# Designing an antibody Fv against a HicB family protein

A tryptophan on a β-strand offers its broad indole ring to any binder approaching this site on the target, a HicB family protein from Alphaproteobacteria. The site also takes in proline-rich loops and one face of a helix. All structures and binding effects described here come from computation, and none has been measured.

Target sequence, possibly a single domain of the protein: MDASYYSIIERGEDGHFWGWVPDLPGISADGETEKEVADRLLRSVRECLRNLIVTGEPVPRPRAPEELPARDGARELRRLLLIIS

Starting Fv: VH: QVQLQQSGPRLVRPSQTLSLTCAISGDSISSKSYSWSWIRQSPSRGLEWLGRTDPYNNWRNDYAVSVKSRITVNPDTSRNQFTLQLNSVTPEDTALYYCARDDPWYPSRSREGGHYWGQGTLVTVSS VL: QSALTQPASVSGSPGQSITISCTGTSSDIGLFNAVNWYQQHPDKAPKVLLYEVSKRPSGVSSRFSGSKSGNTASLTISGLQAEDQADYHCSSLRVNFTTVFGGGTKLTVL

Modelled complex:
């Protein structure tokens, strides 16, 4: 029911924003604003977690933000906590 | 340019361990933009991904269910190479083995999609 | 048996367009947009054609395009040429972060 994962929000080219979830490394989103990216990431995380649970696959442990390694060449803006209820 | 050079025995007896090495030039194995995989190919099963080691996630290994109990992928950062160990082989493990630099993620971690494969090593498992 | 289903063979004439499908379950292919396509000529290692569903690496012709809807990814080859005769493979990132391949498709150019 309650889960949380840190996301990484990056500055894309042309003013777009990117976000991704290091502990769920198939999840990303882009958008015109950070809020749009965060909203899209949250929906994708919710769907990913539902699929893991339904298929009986392990749910990855979320790491604290200081544990997440930086991605080479990225223009990171912030590390944003996604709360799944 | 990135090149992956494979080495290792081409004949292995049943019940023994298959060990292959992939040496990397033109890139660092520690690059956070890529992960490093072993794949094999046989006429009966086609391409089969075996496992990977991922420097971004603290060298987390992921393995295919079919081999998970028998496989180990080991990075060697000092030699810029990674190895495959597949224990307790049977003739069904006979295949053409490839190493690869992959970027299987979404979003991709590299800007070029840069999948490079080694030359392939045909490994026969027979007595 | 492969987790991703591809047609065993497809054929087309020069100049035509063909599409190769790659279908799996939600957990095998549906959740992430992490599909790669590979071309393999006889006795050669596979070469990546597309990554992240539809992105082309440098040097890959714009005749190759990709898409994904739900649990099915597609590779489309437009303006079919003789040298396109090869095996084509899809792969995807599973929900548990492992990779699965399709069974492969032999393309014949007639």
């Amino acid at each position: 029911m309650d889960a949380s994962y840190y996301s990484i929000i990056e500055r894309g080219e042309d003013g777009h924003f990117w976000g991704w979830v290091p502990d769920l490394p198939g999840i990303s989103a882009d958008g015109e604003t950070e809020k749009e990216v965060a909203d899209r990431l949250l929906r994708s995380v919710r769907e990913c977690l539902r699929n893991l649970i339904v298929t009986g696959e392990p749910v990855p442990r979320p790491r604290a933000p200081e544990e997440l390694p930086a991605r080479d060449g990225a223009r990171e803006l912030r590390r944003l906590l996604l709360i799944i209820s | 340019q990135v090149q992956l050079q494979q080495s290792g025995p081409r004949l292995v007896r049943p019940s023994q361990t298959l060990s292959l090495t992939c040496a990397i030039s033109g890139d660092s194995i520690s690059s956070k933009s890529y992960s490093w995989s072993w794949i094999r190919q046989s006429p009966s099963r086609g391409l089969e991904w075996l496992g990977r080691t991922d420097p971004y996630n603290n060298w987390r290994n992921d393995y295919a269910v079919s081999v998970k109990s028998r496989i180990t992928v080991n990075p060697d950062t000092s030699r810029n190479q990674f190895t495959l160990q597949l224990n307790s082989v049977t003739p069904e493990d006979t295949a053409l083995y490839y190493c690869a630099r992959d970027d299987p993620w979404y979003p991709s971690r590299s800007r070029e999609g840069g999948h490079y494969w080694g030359q392939g090593t045909l490994v026969t498992v027979s007595s | 048996q492969s987790a991703l289903t591809q047609p065993a063979s497809v054929s087309g004439s020069p100049g035509q367009s063909i599409t190769i499908s790659c279908t799996g379950t939600s957990s095998d292919i549906g959740l992430f947009n992490a599909v790669n396509w590979y071309q393999q000529h006889p006795d050669k290692a596979p070469k990546v054609l597309l990554y992240e569903v539809s992105k082309r690496p440098s040097g890959v012709s714009s005749r190759f395009s990709g898409s994904k809807s739900g649990n099915t990814a597609s590779l489309t080859i437009s303006g079919l040429q003789a040298e396109d005769q090869a095996d084509y493979h899809c792969s995807s990132l599973r929900v548990n972060f492992t990779t699965v391949f399709g069974g492969g498709t032999k393309l014949t150019v007639l």

Numbering runs sequentially along each chain and follows no antibody scheme. Binder residues are marked heavy-chain or light-chain, and all others belong to the target.

In the starting model, heavy-chain Tyr56 lies against that tryptophan, Trp20, and against Pro22, Pro69 and Arg71. CDR-H3 reaches Trp20, Pro25 and Ser28, while the light chain covers Leu24 to Ile27 and the helix around Cys48. Each variant is made from and compared with the baseline, the best design so far.

## 1. Light-chain N96K

With light-chain N96K, predicted target binding is enhanced. The CDR-L3 asparagine hydrogen-bonds to target Glu57, whereas the lysine rests against it without that bond. Light-chain Leu31 also gains contact with Asn51. A positive side chain plausibly suits the neighbouring glutamate, although no salt bridge appears. This variant becomes the baseline.

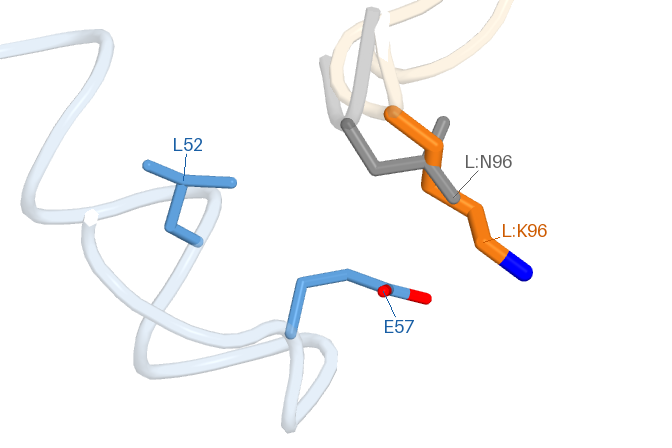
Light-chain N96K beside Leu52 and Glu57, with the old side chain gray, the new one orange and target residues blue. Dashes in these pictures mark polar contacts in a single prediction; the text goes by what most predictions agree on, which may be fewer bonds.

## 2. Heavy-chain K32E + light-chain S26T + N33H

Predicted affinity for the heavy-chain K32E + light-chain S26T + N33H variant goes down sharply. In the baseline, heavy-chain Lys32 in CDR-H1 rests on target Pro69. In CDR-L1, light-chain Ser26 grazes Asn51, and light-chain Asn33 grazes Gly26 and Ser28. The variant cannot be placed reliably on the target, so there are no new contacts to show whether the charge reversal or the bulkier CDR-L1 matters more.

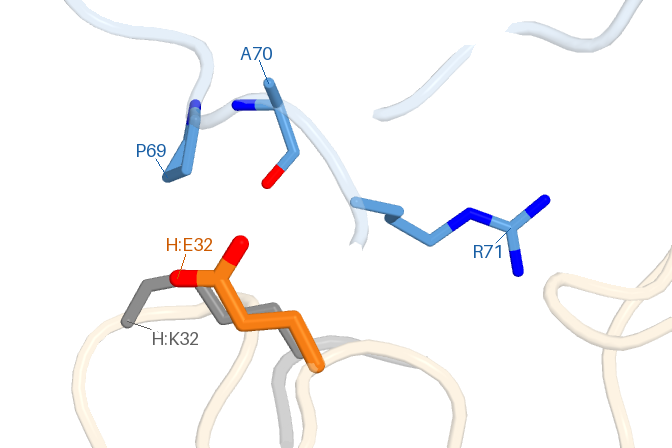
Heavy-chain K32E, laid onto the baseline pose, near target Pro69, Ala70 and Arg71.

## 3. Heavy-chain K32V + N57E + R109V

With heavy-chain K32V + N57E + R109V, modelled binding suffers badly. Each heavy-chain CDR has a contact residue replaced: the lysine on target Pro69, the asparagine hydrogen-bonded to Arg63, and the arginine alongside Arg71. Short, branched valines may lack the reach of the original side chains, but no dependable complex emerges to confirm this.

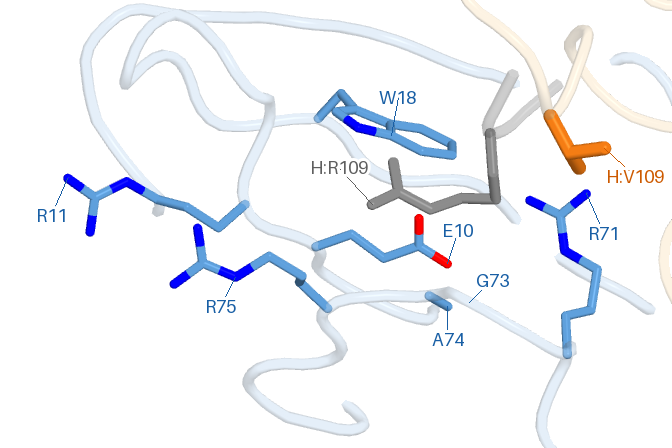
Heavy-chain R109V, laid onto the baseline pose, with target residues including Trp18, Arg71 and Arg75.

## 4. Heavy-chain Y56R + Y106I + light-chain F32G

In the heavy-chain Y56R + Y106I + light-chain F32G mutant, predicted target binding is greatly diminished. In the baseline, heavy-chain Tyr56 in CDR-H2 fits among Trp20, Pro22, Pro69 and Arg71 and hydrogen-bonds to the Pro69 backbone. Heavy-chain Tyr106 lies on Trp20 and Arg71, and light-chain Phe32 covers Pro25, Gly26, Ile27 and Cys48. The variant finds no convincing position, probably because removing these rings strips packing surface from both chains.

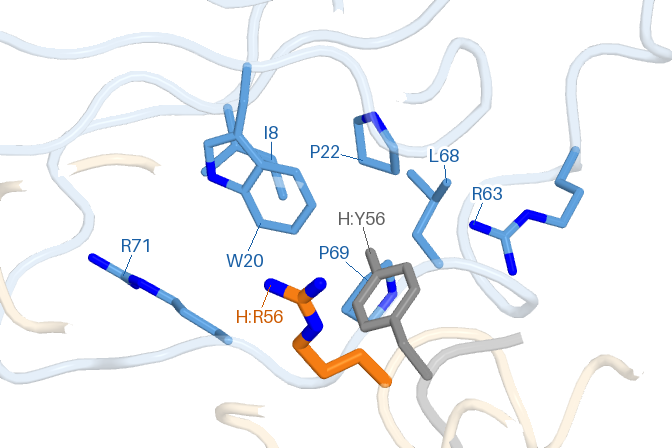
Heavy-chain Y56R among target Trp20, Pro22, Arg63, Pro69 and Arg71.

## 5. Heavy-chain K32N + Y56R + R109Y

Predicted affinity for the heavy-chain K32N + Y56R + R109Y variant falls steeply. All the original side chains touch the target loop carrying Pro69 and Arg71, and without them the binding geometry is uncertain. Arginine at heavy-chain position 56 would put positive charge near Arg63 and Arg71, a plausible liability that this combination does not isolate.

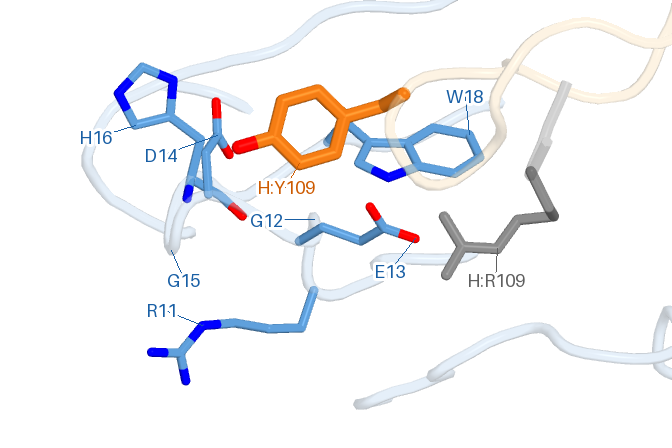
Heavy-chain R109Y, laid onto the baseline pose, near target Arg11, Glu13, His16 and Trp18.

## 6. Heavy-chain Y56D + R109H + light-chain F32I

As for heavy-chain Y56D + R109H + light-chain F32I, computed binding suffers heavily, and the model offers no trustworthy new contacts. Aspartate might complement the target's arginines, but it cannot spread over Trp20 and the prolines as tyrosine does. Histidine shortens the side chain beside Arg71, and isoleucine replaces the flat ring over Gly26. Variants with either charge at heavy-chain position 56 fare poorly, suggesting a preference for a ring, though other substitutions always accompany the charge.

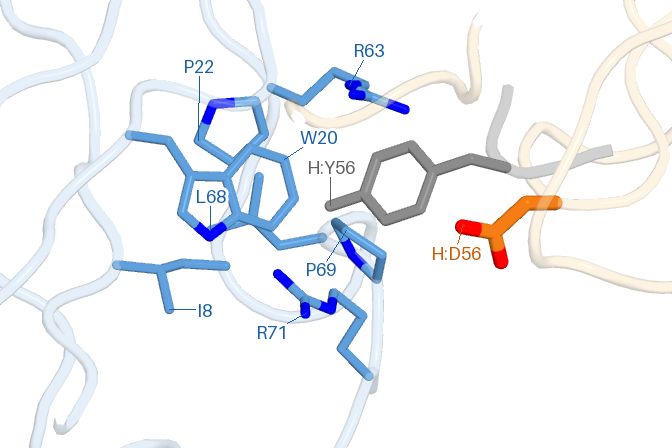
Heavy-chain Y56D among target Trp20, Pro22, Arg63, Pro69 and Arg71.

## 7. Heavy-chain W105L

With heavy-chain W105L, predicted target binding is preserved. Leucine takes over the CDR-H3 tryptophan's contact with target Pro25, and its backbone hydrogen-bonds to that of Gly26. The large indole therefore seems dispensable here. Without a clear gain, the substitution is not carried forward.

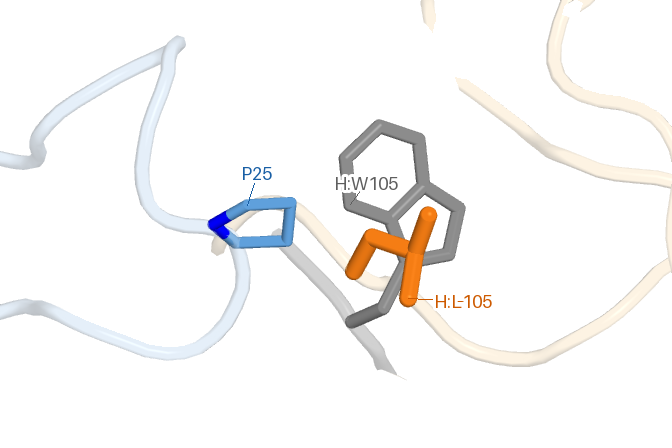
Heavy-chain W105L beside target Pro25.

## 8. Heavy-chain Y56R + Y106F + light-chain S26F

Predicted affinity for the heavy-chain Y56R + Y106F + light-chain S26F variant goes down. The Fv shifts, and heavy-chain Arg56 keeps only Trp20 of the tyrosine's partners. Heavy-chain residue 106 leaves Trp20 and Arg71 for backbone hydrogen bonding with Ser28, while light-chain Phe26 settles on Asn51.

Elsewhere, heavy-chain Trp105 gains Trp20 and light-chain Phe97 trades Pro60 for Gly26. Heavy-chain Lys32 loses Pro69, and light-chain Leu31 loses Asn51. The new contacts apparently do not make up for letting go of the Pro69 loop.

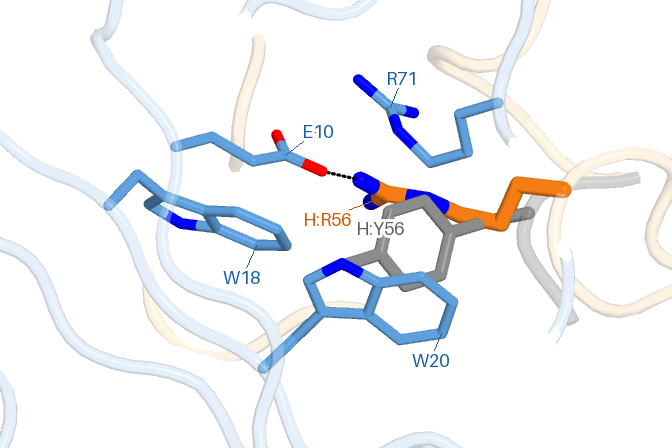
Heavy-chain Y56R, with the old binder laid onto the new pose, near target Glu10, Trp18, Trp20 and Arg71.

## 9. Heavy-chain P104F + R109P + light-chain K96N

With heavy-chain P104F + R109P + light-chain K96N, modelled binding improves. Heavy-chain residue 104 has no consistent target contact before or after, and heavy-chain Pro109 gives up the arginine's contact with Arg71. The restored light-chain Asn96 still rests on Glu57, and light-chain Phe97 gains Leu52.

These contacts explain little. Moving a proline may reshape CDR-H3, and removing an arginine beside Arg71 may ease repulsion. All three substitutions enter the baseline, undoing the earlier light-chain N96K.

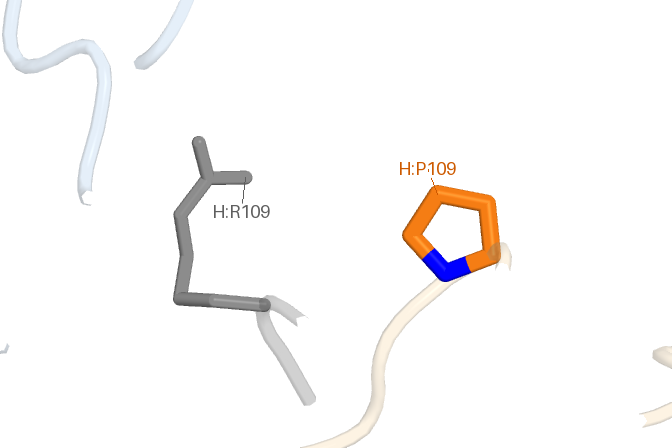
Heavy-chain R109P, with the old binder laid onto the new pose and no target residue close enough to draw.

## 10. Heavy-chain W105S + R111G + G113S

In the heavy-chain W105S + R111G + G113S mutant, predicted target binding is essentially preserved. Where the tryptophan lies on target Pro25, serine only brushes Pro25 and Trp20. Heavy-chain positions 111 and 113 have no lasting contact in either form, and light-chain Leu31 loses Cys48. The indole again looks unnecessary, but the baseline stays unchanged.

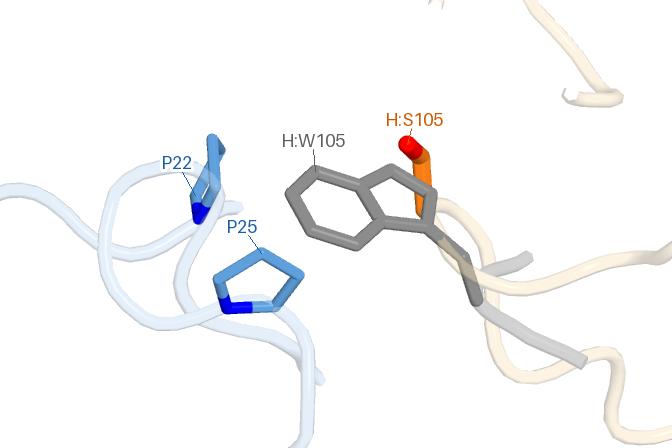
Heavy-chain W105S near target Pro22 and Pro25.

## 11. Heavy-chain D102E + W105S + light-chain T99W

Predicted affinity for the heavy-chain D102E + W105S + light-chain T99W variant goes up. The contacts do not account for this: heavy-chain Ser105 merely skims Pro25, the other substituted positions stay out of steady contact, and light-chain Phe97 loses Leu52. The longer glutamate or the bulky new tryptophan might support the CDR3 loops from within the Fv, but neither is tested alone. This variant becomes the baseline.

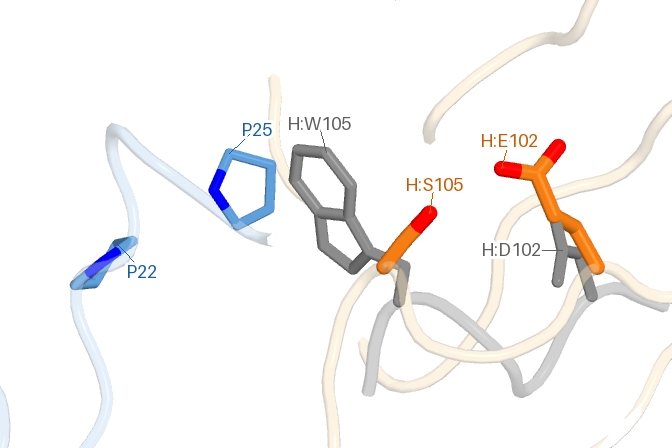
Heavy-chain W105S + D102E with target Pro22 and Pro25.

## 12. Heavy-chain K32G + N57Q + light-chain N96S

As for heavy-chain K32G + N57Q + light-chain N96S, computed binding suffers. Glycine gives up the lysine's packing on Pro69 and scarcely reaches Arg71. Glutamine, a methylene longer than asparagine, hydrogen-bonds to the Pro22 backbone instead of Arg63, while serine keeps the Glu57 contact. Heavy-chain Tyr56 gains a backbone hydrogen bond to Arg63 and light-chain Phe97 regains Leu52, but the original side-chain contacts with Pro69 and Arg63 may be worth more.

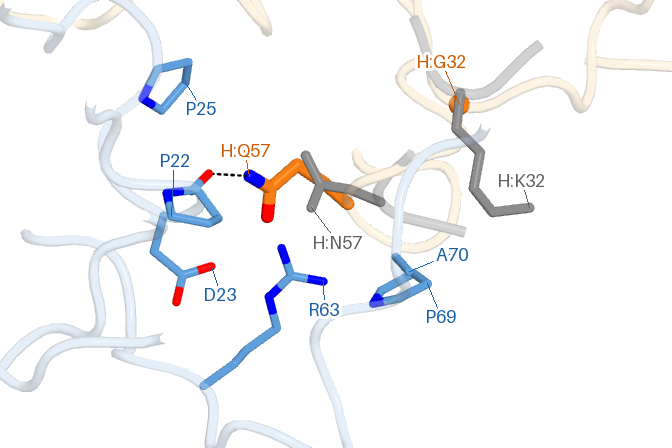
Heavy-chain N57Q + K32G near target Pro22, Arg63 and Pro69.

## 13. Heavy-chain N57Y + P109R + light-chain F32Y

With heavy-chain N57Y + P109R + light-chain F32Y, predicted target binding is strongly diminished. Heavy-chain Tyr57 lies against Pro22 and Arg63, hydrogen-bonding to the Pro22 backbone instead of Arg63. Heavy-chain Pro109, which rests on Trp18 in this baseline, becomes a positive charge close to Arg71. Light-chain Tyr32 keeps Gly26, Ile27 and Cys48 but brings a hydroxyl to that largely nonpolar patch.

Heavy-chain Tyr106 also loses Trp20, while light-chain Arg94 gains a salt bridge to Glu57. Repulsion from Arg71 is a plausible contributor, though any of the substitutions could be costly.

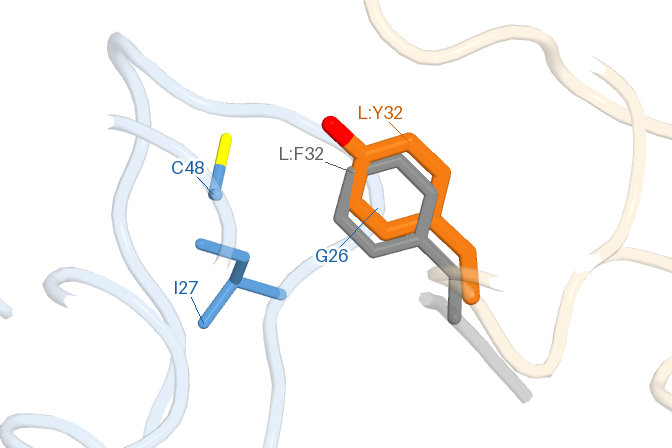
Light-chain F32Y against target Gly26, Ile27 and Cys48.

## 14. Heavy-chain P109Y + light-chain S26Q + F97W

Predicted affinity for the heavy-chain P109Y + light-chain S26Q + F97W variant drops. Tyrosine retains the proline's contact with Trp18, and glutamine reaches out to hydrogen-bond to Glu47 and lie on Asn51. In CDR-L3, tryptophan keeps Leu24, Pro25 and Pro60 and adds Leu52. The richer contacts leave the decline unexplained, although lost proline rigidity or crowding by the indole could contribute.

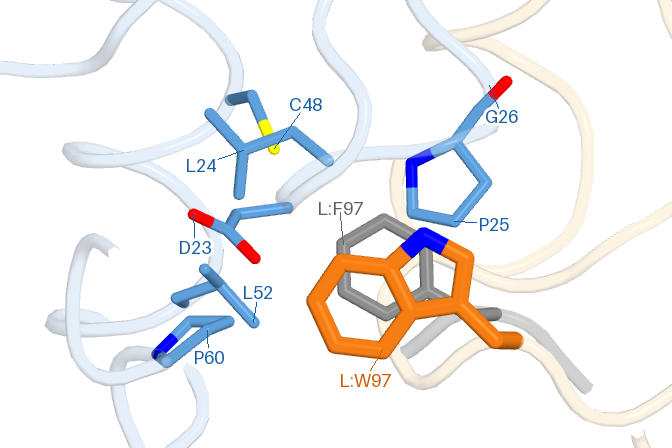
Light-chain F97W among target Leu24, Pro25, Leu52 and Pro60.

## 15. Heavy-chain F104Y

With heavy-chain F104Y, modelled binding is essentially unaffected. The CDR-H3 phenylalanine only grazes Pro25 and Gly26, and tyrosine makes no consistent contact. A hydroxyl probably has little to gain or lose at so marginal a position. The baseline keeps phenylalanine.

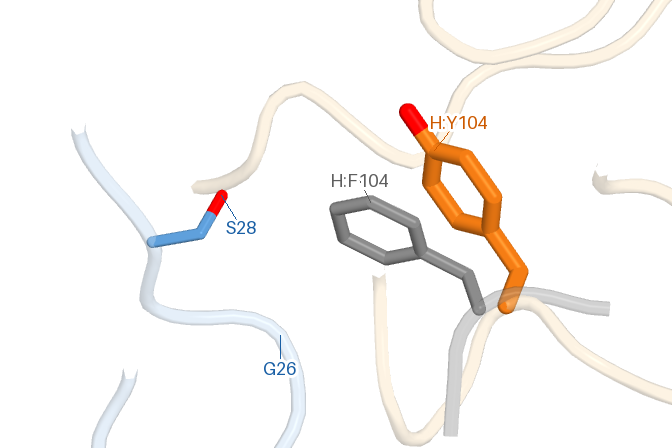
Heavy-chain F104Y near target Gly26 and Ser28.

## 16. Heavy-chain Y106M + light-chain S26H + L93S

In the heavy-chain Y106M + light-chain S26H + L93S mutant, predicted target binding is diminished. Methionine still touches Trp20 and Arg71, but the backbone hydrogen bond to Arg71 disappears. Histidine leans on Asn51, and light-chain residue 93 remains at the fringe of Gly26.

Heavy-chain Ser33 gains a hydrogen bond to the Asp72 backbone, light-chain Ser27 gains one to Asn51, and light-chain Lys55 meets Trp18. Meanwhile, light-chain residues Phe32, Val95 and Asn96 lose Cys48, Asn51 and Glu57, respectively. That looser packing, or the exchange of a ring for a flexible chain, may outweigh the gains.

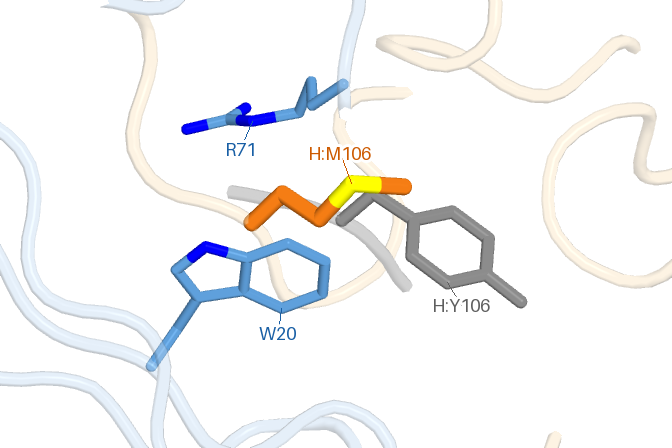
Heavy-chain Y106M beside target Trp20 and Arg71.

## 17. Heavy-chain P107L

Predicted affinity for the heavy-chain P107L variant stays about the same. The CDR-H3 proline rests on Trp18 and makes a backbone hydrogen bond to Arg71, and leucine holds neither contact. Those interactions may contribute little, since their loss has no evident cost. The baseline retains proline.

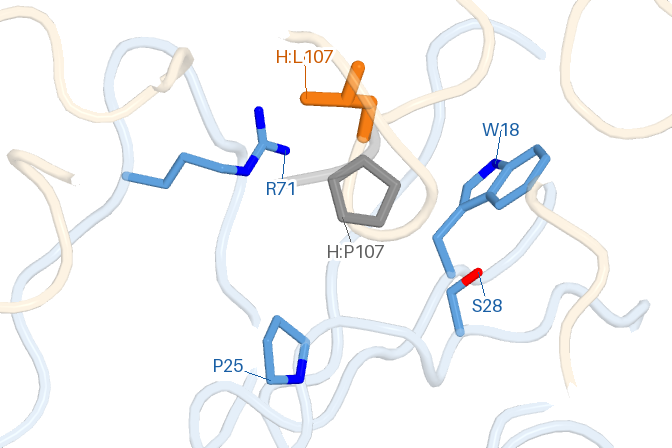
Heavy-chain P107L with target Trp18, Pro25, Ser28 and Arg71.

## The resulting design

The best design is variant 11, which differs from the start by heavy-chain D102E + P104F + W105S + R109P + light-chain T99W. Its predicted binding is far better than that of the starting Fv, and its interface is modelled with confidence.

Final Fv: VH: QVQLQQSGPRLVRPSQTLSLTCAISGDSISSKSYSWSWIRQSPSRGLEWLGRTDPYNNWRNDYAVSVKSRITVNPDTSRNQFTLQLNSVTPEDTALYYCAREDFSYPSPSREGGHYWGQGTLVTVSS VL: QSALTQPASVSGSPGQSITISCTGTSSDIGLFNAVNWYQQHPDKAPKVLLYEVSKRPSGVSSRFSGSKSGNTASLTISGLQAEDQADYHCSSLRVNFTWVFGGGTKLTVL

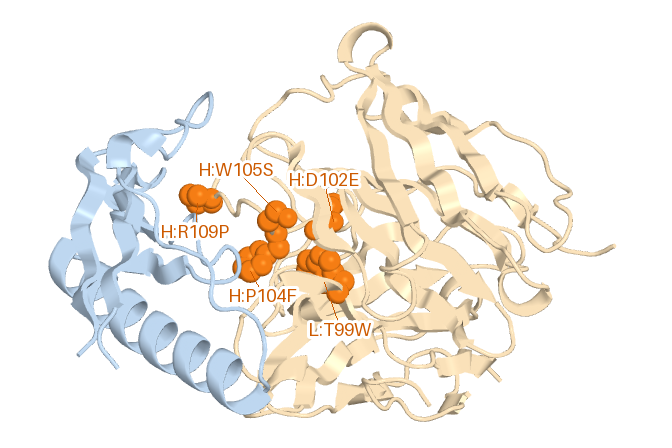
The whole final complex, with the target pale blue, the binder pale orange and side chains that differ from the start as orange spheres.

## What this target wants from a binder

The predictions favor aromatic rings around target Trp20, supplied by heavy-chain Tyr56 and heavy-chain Tyr106. Beside them, they favor a long side chain on Pro69 (heavy-chain Lys32) and a short amide bonded to Arg63 (heavy-chain Asn57). The light chain supplies mostly nonpolar packing: light-chain Phe32 on Gly26, Ile27 and Cys48, light-chain Phe97 on Leu24, Pro25 and Pro60, and the unvaried light-chain residues Leu31 and Val95 along the helix. These preferences are inferred from contacts and combined substitutions.

In CDR-H3, the favored combination has proline at heavy-chain position 109, near Trp18, while heavy-chain positions 104, 105 and 107 each tolerate a substitution. The retained changes make little direct contact, so loop shape may matter alongside packing.

The predictions disfavor combinations that put a charge at heavy-chain position 56, return arginine to heavy-chain position 109 beside Arg71, or replace heavy-chain Lys32, heavy-chain Asn57, heavy-chain Tyr106 or either light-chain interface phenylalanine. Enlarging side chains for extra contact brings no dependable gain in predicted binding.